The surface this binder covers is a patch of strands and loops where exposed hydrophobic side chains lie among several arginines, with a helix from the start of the target chain nearby. The target is an SMP-30/Gluconolactonase/LRE-like region domain-containing protein from Actinomycetes, possibly just one domain of it, and the binder is a helical minibinder of 81 residues. Nothing here is measured: every structure and every effect on binding is a model's prediction.

Target sequence: MRPGPLALVAALLLTTLAAPARATTDRHWPDVLRPAATNQFPEGVAWDPSRRALLVGSLTPARITAVAADATTTTVVTDPELPAFLGLEVDRAHQRIVAVHGAPGLPGGLAAYDLRTGTRAWSVPLPGAPNDVAVDPRGTAYVTDTTGSVYRVDRAGRVSTVVTDPRLGPELGVNGIAWHPDGYLLLATFVTGRLFRLQPGGELRELTLRTPLTGADGIALRRDGTLVVVTNALAPVPGASAAVHELVLRRDSALAYRVTPWADPAPTTVAATPHGDYVLDGHLDVLLGGGTSTDFVLRRR

Starting binder sequence: SEEELLARDTEVFVQALEAYENGELEEFFEARADPDDFFMPSFQELFYLFVVEGDEDGDGETPEEIFRLMFAAMRHAMADQ

Modelled complex:
Amino acid sequence: MRPGPLALVAALLLTTLAAPARATTDRHWPDVLRPAATNQFPEGVAWDPSRRALLVGSLTPARITAVAADATTTTVVTDPELPAFLGLEVDRAHQRIVAVHGAPGLPGGLAAYDLRTGTRAWSVPLPGAPNDVAVDPRGTAYVTDTTGSVYRVDRAGRVSTVVTDPRLGPELGVNGIAWHPDGYLLLATFVTGRLFRLQPGGELRELTLRTPLTGADGIALRRDGTLVVVTNALAPVPGASAAVHELVLRRDSALAYRVTPWADPAPTTVAATPHGDYVLDGHLDVLLGGGTSTDFVLRRR
Amino acid sequence: SEEELLARDTEVFVQALEAYENGELEEFFEARADPDDFFMPSFQELFYLFVVEGDEDGDGETPEEIFRLMFAAMRHAMADQ
């Protein structure tokens, strides 16, 4: 029996696609991960290529947990001296995790941990309301302060201010941060829904948007240079909603080419990974309402 | 294949750009309407966004730069199909 033209084309396509499939396959990472977790309420997520896992930082207690493709979890960091983790980032080149810590009425800061052992290298205080962090290729961390500043923290934990600017406020202001390989930072603001480029030297330029990203929380830059922005309504800002926005970055503007109303009610951030973009809902809406939780959600865009 | 999709995307983009420059863009898309086609509706939407509306923004990108930005978006849109 002779194969038809479609069967022959399909066989050729399968053989060529099978060679790249050794690097990644969708059948190994699911569309939805729901790890069991009692009252952890994670807010931040980052991809850890060394574990092939998603790392989440929890509000209760200050813990960093690795989530594997089968939804099994492993504790990477427990830090009993800190109240909670917020944003985090993996710096594989320097074998570190950097995590923002803080709680209402307490000073916030940035802590660094050995990626393999979870041992704390340092913790440094930061002014204002530190929230999220990005790392450049040299291992310099950049931390957003929602009151309108961005700080630099070098690999030794030395702090300086990159910028303080009214456009990064009012509170709740600048939130999500990502490093762009062209040598600048991307910043999104929660209340005003604006997007900026920040040079490490302090020059701040707005990228114009046709529609504000109101409620912007975490952001992630994909390998191809497209930007993913998570919005939510965890604070009472008119027009804020739970959505995932996908943008193309231009010289002086950004274009949202797809906006997806999100299935989970309280997404906070996203990790762009070789297996897709995973959007975290740590049930912060439930926490803010005084409730409890038994899991959290990582959903692939 | 990715090479075949790239060749198609490049050819359609060049043809659409020529139609746009000649004031014939609406006719271009009407002539290619196919209710069973997933590609052309997404391409049309992104072409209007990146080229027609994007031309008004004045960012100064070349057609090749715009194609690359649009193609990056197109890859994500088609991956959901």
């Amino acid at each position: 029996m002779r194969p038809g033209p479609l069967a022959l084309v399909a066989a050729l396509l399968l053989t060529t696609l099978a060679a790249p499939a050794r690097a990644t396959t969708d059948r190994h990472w699911p569309d939805v991960l729901r790890p069991a977790a009692t009252n952890q309420f994670p807010e931040g997520v980052a991809w850890d290529p060394s574990r092939r896992a998603l790392l989440v930082g929890s509000l209760t207690p200050a813990r960093i947990t690795a989530v594997a493709a089968d939804a099994t979890t492993t504790t990477v960091v427990t830090d009993p001296e800190l109240p909670a983790f917020l944003g985090l980032e993996v710096d594989r080149a320097h074998q570190r995790i950097v995590a923002v810590h803080g709680a209402p009425g307490l000073p916030g800061g940035l802590a660094a941990y050995d990626l393999r052992t979870g041992t704390r290298a340092w913790s440094v205080p930061l002014p204002g309301a530190p929230n999220d962090v990005a790392v450049d290729p040299r291992g310099t961390a950049y931390v957003t302060d929602t009151t309108g500043s961005v700080y630099r923290v070098d690999r030794a934990g030395r702090v300086s201010t990159v910028v303080t600017d009214p456009r990064l406020g009012p509170e709740l202001g600048v939130n999500g941060i990502a490093w762009h390989p062209d040598g600048y930072l991307l910043l999104a603001t929660f209340v005003t829904g604006r997007l900026f480029r920040l040079q490490p030297g302090g020059e701040l330029r707005e990228l114009t948007l046709r529609t504000p990203l109101t409620g912007a929380d975490g952001i992630a830059l994909r390998r191809d240079g497209t930007l993913v922005v998570v919005t939510n309504a965890l604070a009472p800002v008119p027009g804020a909603s739970a959505a995932v926005h996908e943008l193309v970055l231009r010289r002086d503007s950004a274009l949202a080419y797809r906006v997806t109303p999100w299935a989970d009610p309280a997404p906070t951030t996203v990790a762009a990974t070789p297996h897709g973009d995973y959007v975290l809902d740590g049930h912060l809406d439930v926490l803010l309402g005084g409730g409890t939780s038994t899991d959290f959600v990582l959903r692939r865009r | 294949s990715e090479e075949e999709l790239l060749a198609r995307d490049t050819e359609v983009f060049v043809q659409a750009l020529e139609a746009y420059e000649n004031g014939e863009l609406e006719e271009f898309f009407e002539a290619r309407a196919d209710p069973d086609d997933f590609f052309m509706p997404s391409f049309q939407e992104l072409f209007y966004l990146f080229v027609v509306e994007g031309d008004e923004d004045g960012d100064g990108e070349t057609p090749e730069e715009i194609f690359r930005l649009m193609f990056a978006a197109m890859r994500h849109a088609m991956a959901d199909q």

Each design is compared with the baseline, the best binder so far, which at first is the starting sequence.

Q: Binder loop residue E61 lies against target R250, forms a salt bridge with it and hydrogen-bonds to the backbone of target R251. What is your best estimate: does E61L strengthen, weaken or preserve binding?

A: Weakens it greatly, by this estimate. The binder can no longer be placed reliably on the target. Leucine can make neither polar interaction, which probably leaves this loop poorly matched to the arginines.

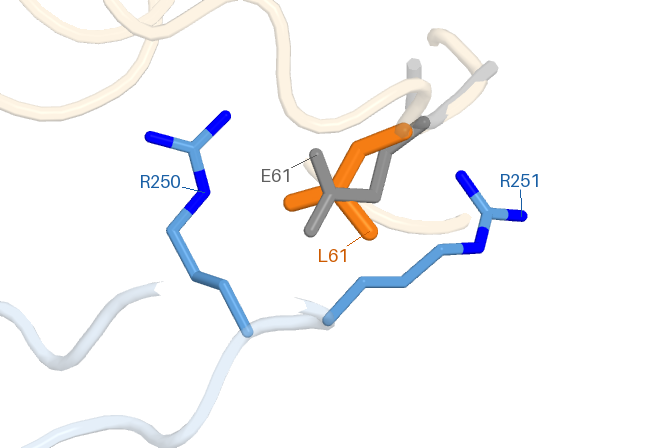
E61L is shown with target R250 and R251, the old side chain in gray, the new one in orange and target residues in blue. These views use one predicted model apiece and draw its polar contacts as dashes; the description keeps to bonds found in a majority of the models.

Q: A73, in binder helix 4, rests on target Y257. Does A73S make the binder bind better?

A: No, it is predicted to bind far worse. No dependable binding position emerges. Serine is only a little larger, so the likely cost is burying a hydroxyl in a close contact that suits a methyl group.

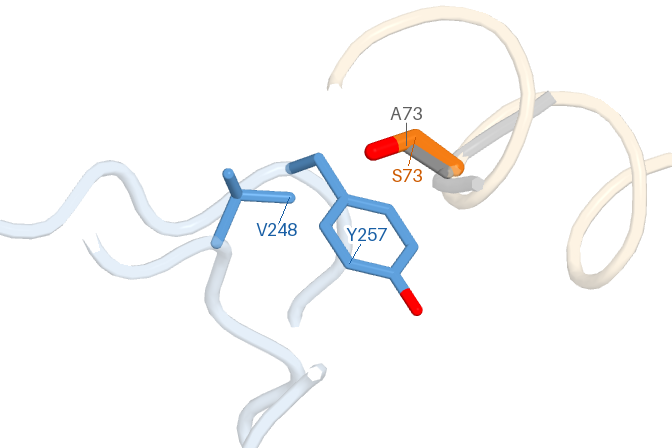
A73S is shown with target V248 and Y257.

Q: A7, in binder helix 1, has no lasting contact with the target. Does A7E improve complementarity at the interface?

A: No, modelled binding is essentially unchanged, and the baseline stays. The glutamate only grazes target L13, apparently too lightly to matter.

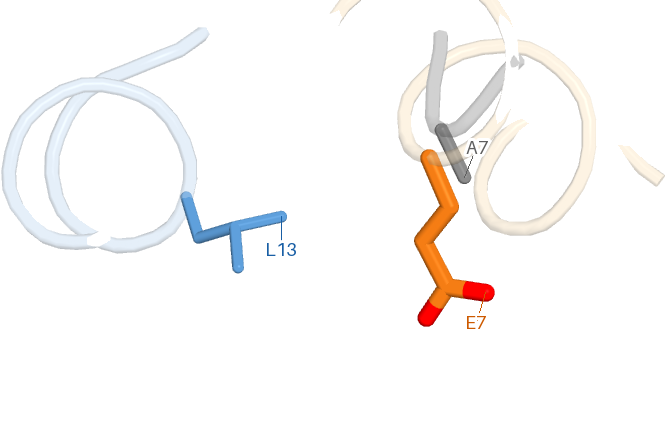
A7E is shown with target L13.

Q: A77, in binder helix 4, just reaches target R258. Tell me whether A77F affects binding.

A: It seems to: predicted binding improves, and A77F enters the baseline. The phenylalanine lies against target Y257 and R258. An arginine offers a hydrocarbon stem and a flat charged tip, both good partners for an aromatic ring, so the gain plausibly comes from covering surface that alanine leaves open.

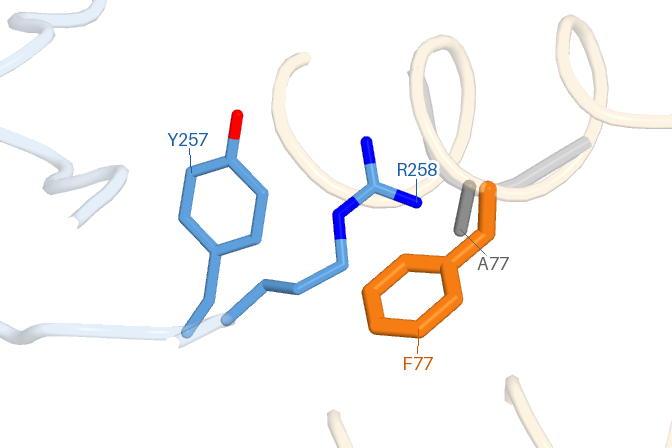
A77F is shown with target Y257 and R258.

Q: In binder helix 3, E53 makes a salt bridge and a backbone hydrogen bond with target R210, while D55 has no regular partner on the target. If I introduce E53Y and D55N, does binding go down?

A: Yes, it is predicted to drop, so neither is kept. Y53 leans on R210 and retains the backbone bond, but the salt bridge is gone, and N55 stays unengaged. Binder V14 and P63 also lose their contacts with target V9 and L8, respectively. Removing negative charge near an arginine-rich surface is a plausible cause, though the two mutations cannot be judged separately.

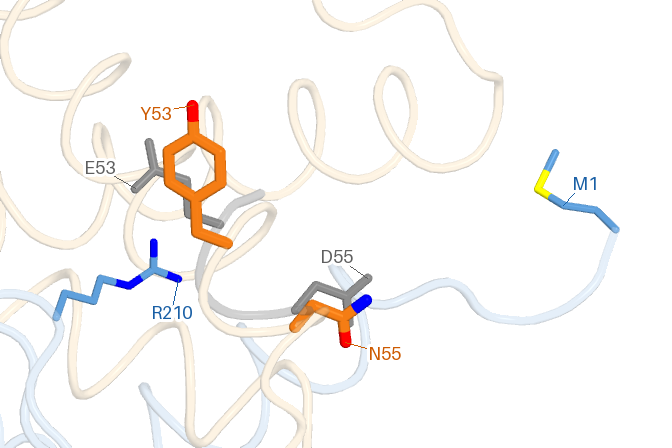
E53Y and D55N are shown with target M1 and R210.

Q: In binder helix 1, E3 brushes target L17 and A7 makes no consistent contact. Does the design with E3F and A7L retain less affinity than the baseline?

A: No, its predicted affinity is about the same, and the baseline stands. F3 settles against target L13 and L7 skims target V9, while binder V14 loses its packing on V9. The hydrophobic contacts gained may simply offset the one lost.

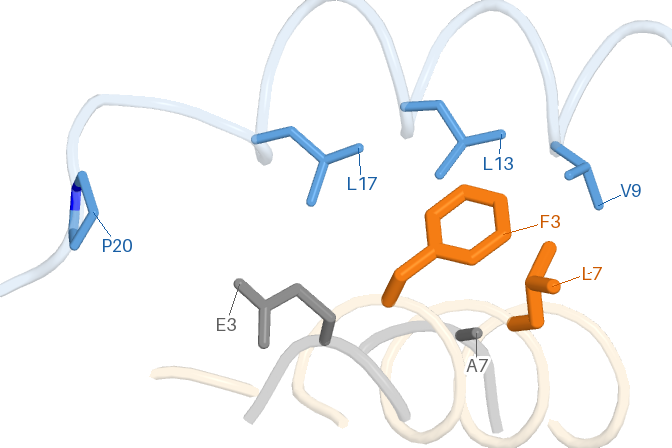
E3F and A7L are shown with target V9, L13, L17 and P20.

Q: F50, in binder helix 3, sits against target V248 and L255. Would you estimate that F50Y strengthens, weakens or preserves binding?

A: Weakens it severely, by this estimate. The model finds no convincing arrangement of the complex. Tyrosine adds only a hydroxyl, which suggests that this hydrophobic spot lacks either room or a hydrogen-bonding partner for it.

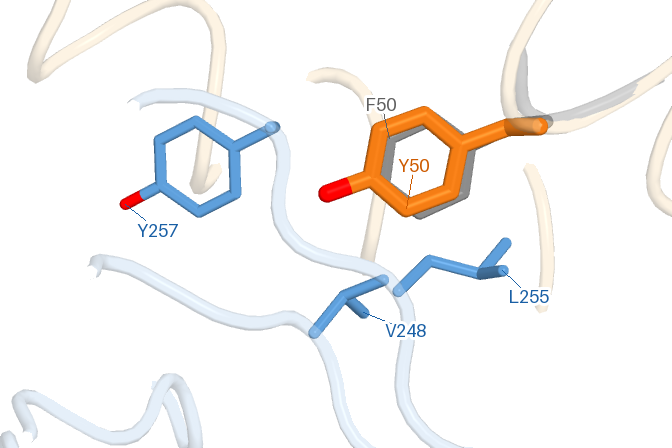
F50Y is shown with target V248, L255 and Y257.

Q: P63, early in binder helix 4, contacts target L8. Does P63V make the binder bind better?

A: No, computed binding is far worse. The binder's placement becomes uncertain. Valine is also nonpolar, so the contact alone does not explain the loss; proline's rigid backbone may help set the turn into the helix.

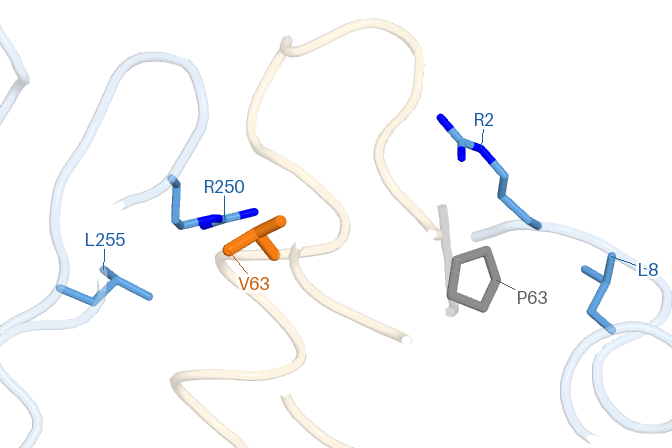
P63V is shown with target R2, L8, R250 and L255.

Q: L49, in binder helix 3, lies on target L255 and Y257. Does L49F improve complementarity at the interface?

A: Yes, predicted binding improves greatly, and L49F joins A77F in the baseline. The binder shifts, with F49 nestling among target V248, R250, S253, A254 and L255 and making a backbone hydrogen bond to R250. Binder E45 gains contact with target L255, binder L46 meets target V248, and binder F50 trades target L255 for R250. Binder V14 leaves target V9, and binder E53 loses its backbone bond to target R210. The broader ring probably favors a seating that fits more of helix 3 against the strands.

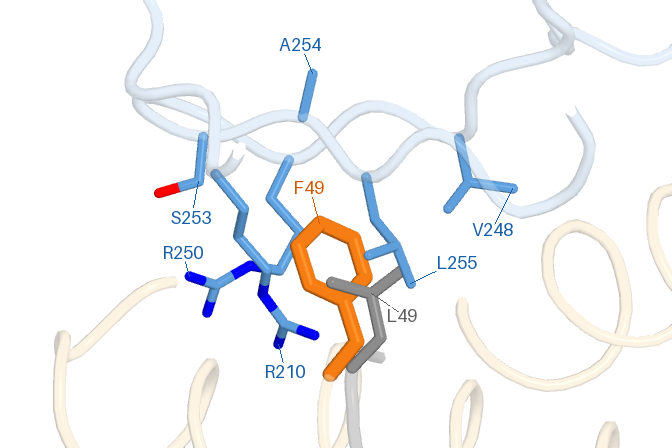
L49F is shown with target R210, V248, R250, S253, A254 and L255.

Q: In binder helix 4, L69 lightly touches target D224, V248 and L249, and A72 rests on D224. If I introduce L69F and A72Q, does binding go down?

A: Yes, it drops sharply in the prediction, and both are discarded. Both new side chains press against D224. Binder D55 gains a salt bridge with target R2, but binder F49 loses its backbone bond to target R250, and binder R68 its bond to the backbone of D224. Extra bulk here may disturb the binder's seating, though either mutation could be responsible.

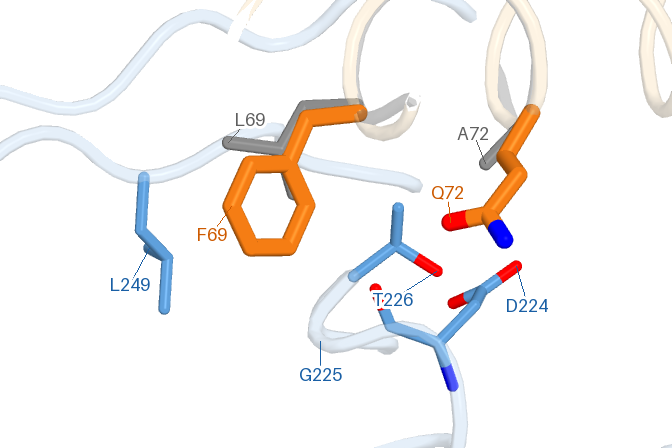
L69F and A72Q are shown with target D224, G225, T226 and L249.

Q: Binder F49 contacts target V248, R250, S253, A254 and L255, with a backbone hydrogen bond to R250. Does the F49W design retain less affinity than the baseline?

A: Yes, it is expected to retain far less. No trustworthy binding mode is found. Since phenylalanine outperforms both leucine and tryptophan, the site seems to select for shape, with the double ring probably too large.

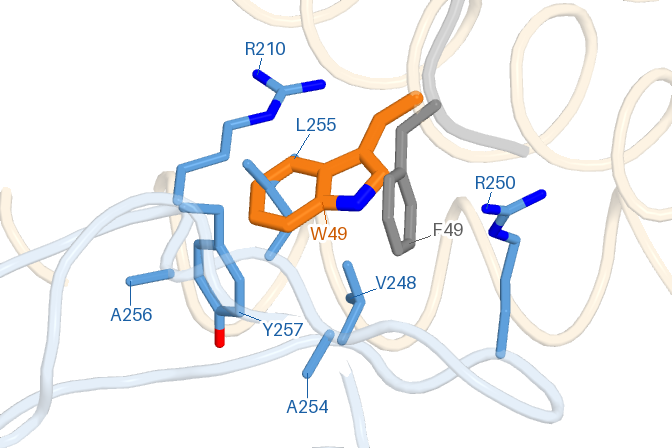
F49W is shown with target residues including V248, R250, L255 and Y257.

Q: H76, in binder helix 4, lies against target R222, hydrogen-bonds to R222 and D224, and makes a backbone hydrogen bond to target R258. By your best estimate, does H76N strengthen, weaken or preserve binding?

A: Preserves it, by this estimate, and the baseline keeps histidine. N76 gives up R222 but retains the bonds to D224 and R258, and it both touches and hydrogen-bonds to target Y257. Binder F77 also regains packing on R258. A smaller polar side chain apparently serves about as well.

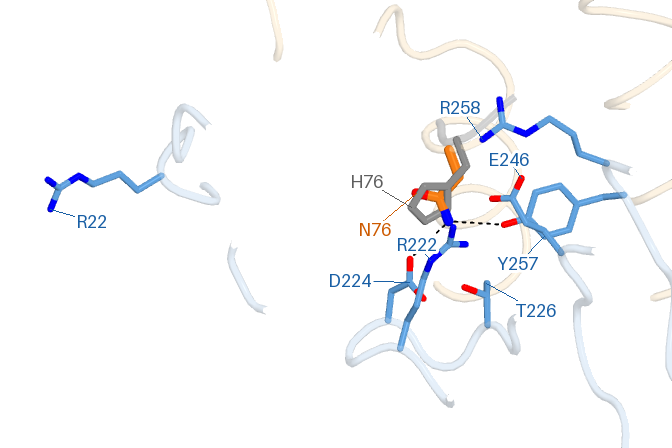
H76N is shown with target residues including R222, D224, Y257 and R258.

Q: E18, in binder helix 1, makes no persistent target contact. Does E18D make the binder bind better?

A: No, predicted binding stays about the same, and E18 remains. The aspartate makes only glancing contact with target P5. Shortening an acidic side chain at the edge of the interface probably changes little.

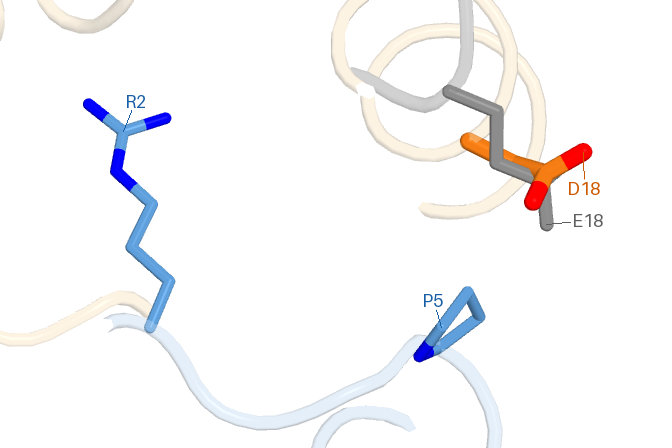
E18D is shown with target R2 and P5.

Q: In binder helix 4, F67 sits on target L12, and L69 grazes target D224, V248 and L249. Do F67H and L69K together improve complementarity?

A: Yes, modelled binding improves, and both enter the baseline. H67 still rests on L12, and K69 only brushes V248 and L249. Binder R75 gains a salt bridge with target D224, while binder R68 loses its bond to that residue's backbone. The salt bridge may account for the gain, but the mutated residues' own contacts explain little, and neither can be credited alone.

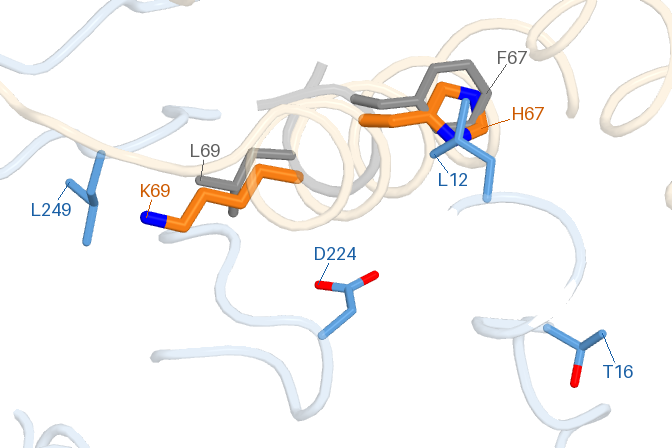
F67H and L69K are shown with target L12, T16, D224 and L249.

Q: Binder H76 now leans on target R222, hydrogen-bonds to target D224 and keeps its backbone bond to target R258. Tell me whether H76F affects binding.

A: It seems to: computed binding weakens, so histidine stays. F76 keeps the R222 contact and the backbone bond but cannot hydrogen-bond to D224. Histidine and asparagine both make that bond and fare alike, which suggests that it is the important feature here.

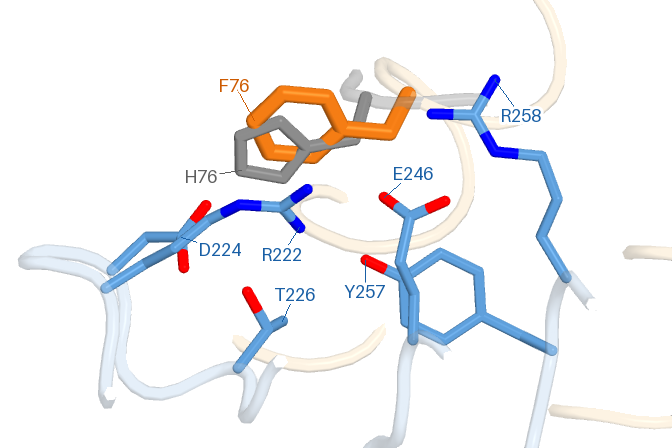
H76F is shown with target residues including R222, D224, Y257 and R258.

The best design overall carries L49F, F67H, L69K and A77F. It is predicted to bind far better than the starting binder, and its interface is modelled with confidence.

Final binder sequence: SEEELLARDTEVFVQALEAYENGELEEFFEARADPDDFFMPSFQELFYFFVVEGDEDGDGETPEEIHRKMFAAMRHFMADQ

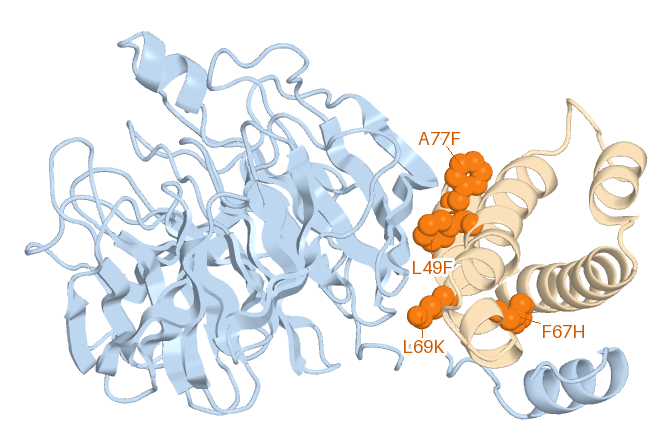
The whole final complex is shown with the target in pale blue, the binder in pale orange and the side chains that differ from the start as orange spheres.

The predictions favor a hydrophobic center in which binder L46, F49 and F50 cover the target around V248, R250 and L255. Phenylalanine is the best residue tried at both 49 and 50. Along binder helix 4, they favor proline at 63 against target L8, a small nonpolar residue at 73 against target Y257, a hydrogen-bond donor at 76 for target D224, and an aromatic ring at 77 against target R258. Binder H67 and K69 are supported only as a pair.

Around that center, the modelled interface pairs opposite charges: binder E45 and E53 with target R210; binder E53, D57 and D59 with target R250; binder D80 with target R258 and R301; and binder R75 with target D224. The mutations tried in binder helix 1 make little predicted difference.

The predictions argue against hydroxyls at binder positions 50 and 73, leucine at 61, valine at 63 and neutralizing 53 and 55 together, all tested before the binder shifts. In the shifted position, they disfavor tryptophan at 49, enlarging 69 and 72 together to phenylalanine and glutamine, and a side chain at 76 that cannot hydrogen-bond.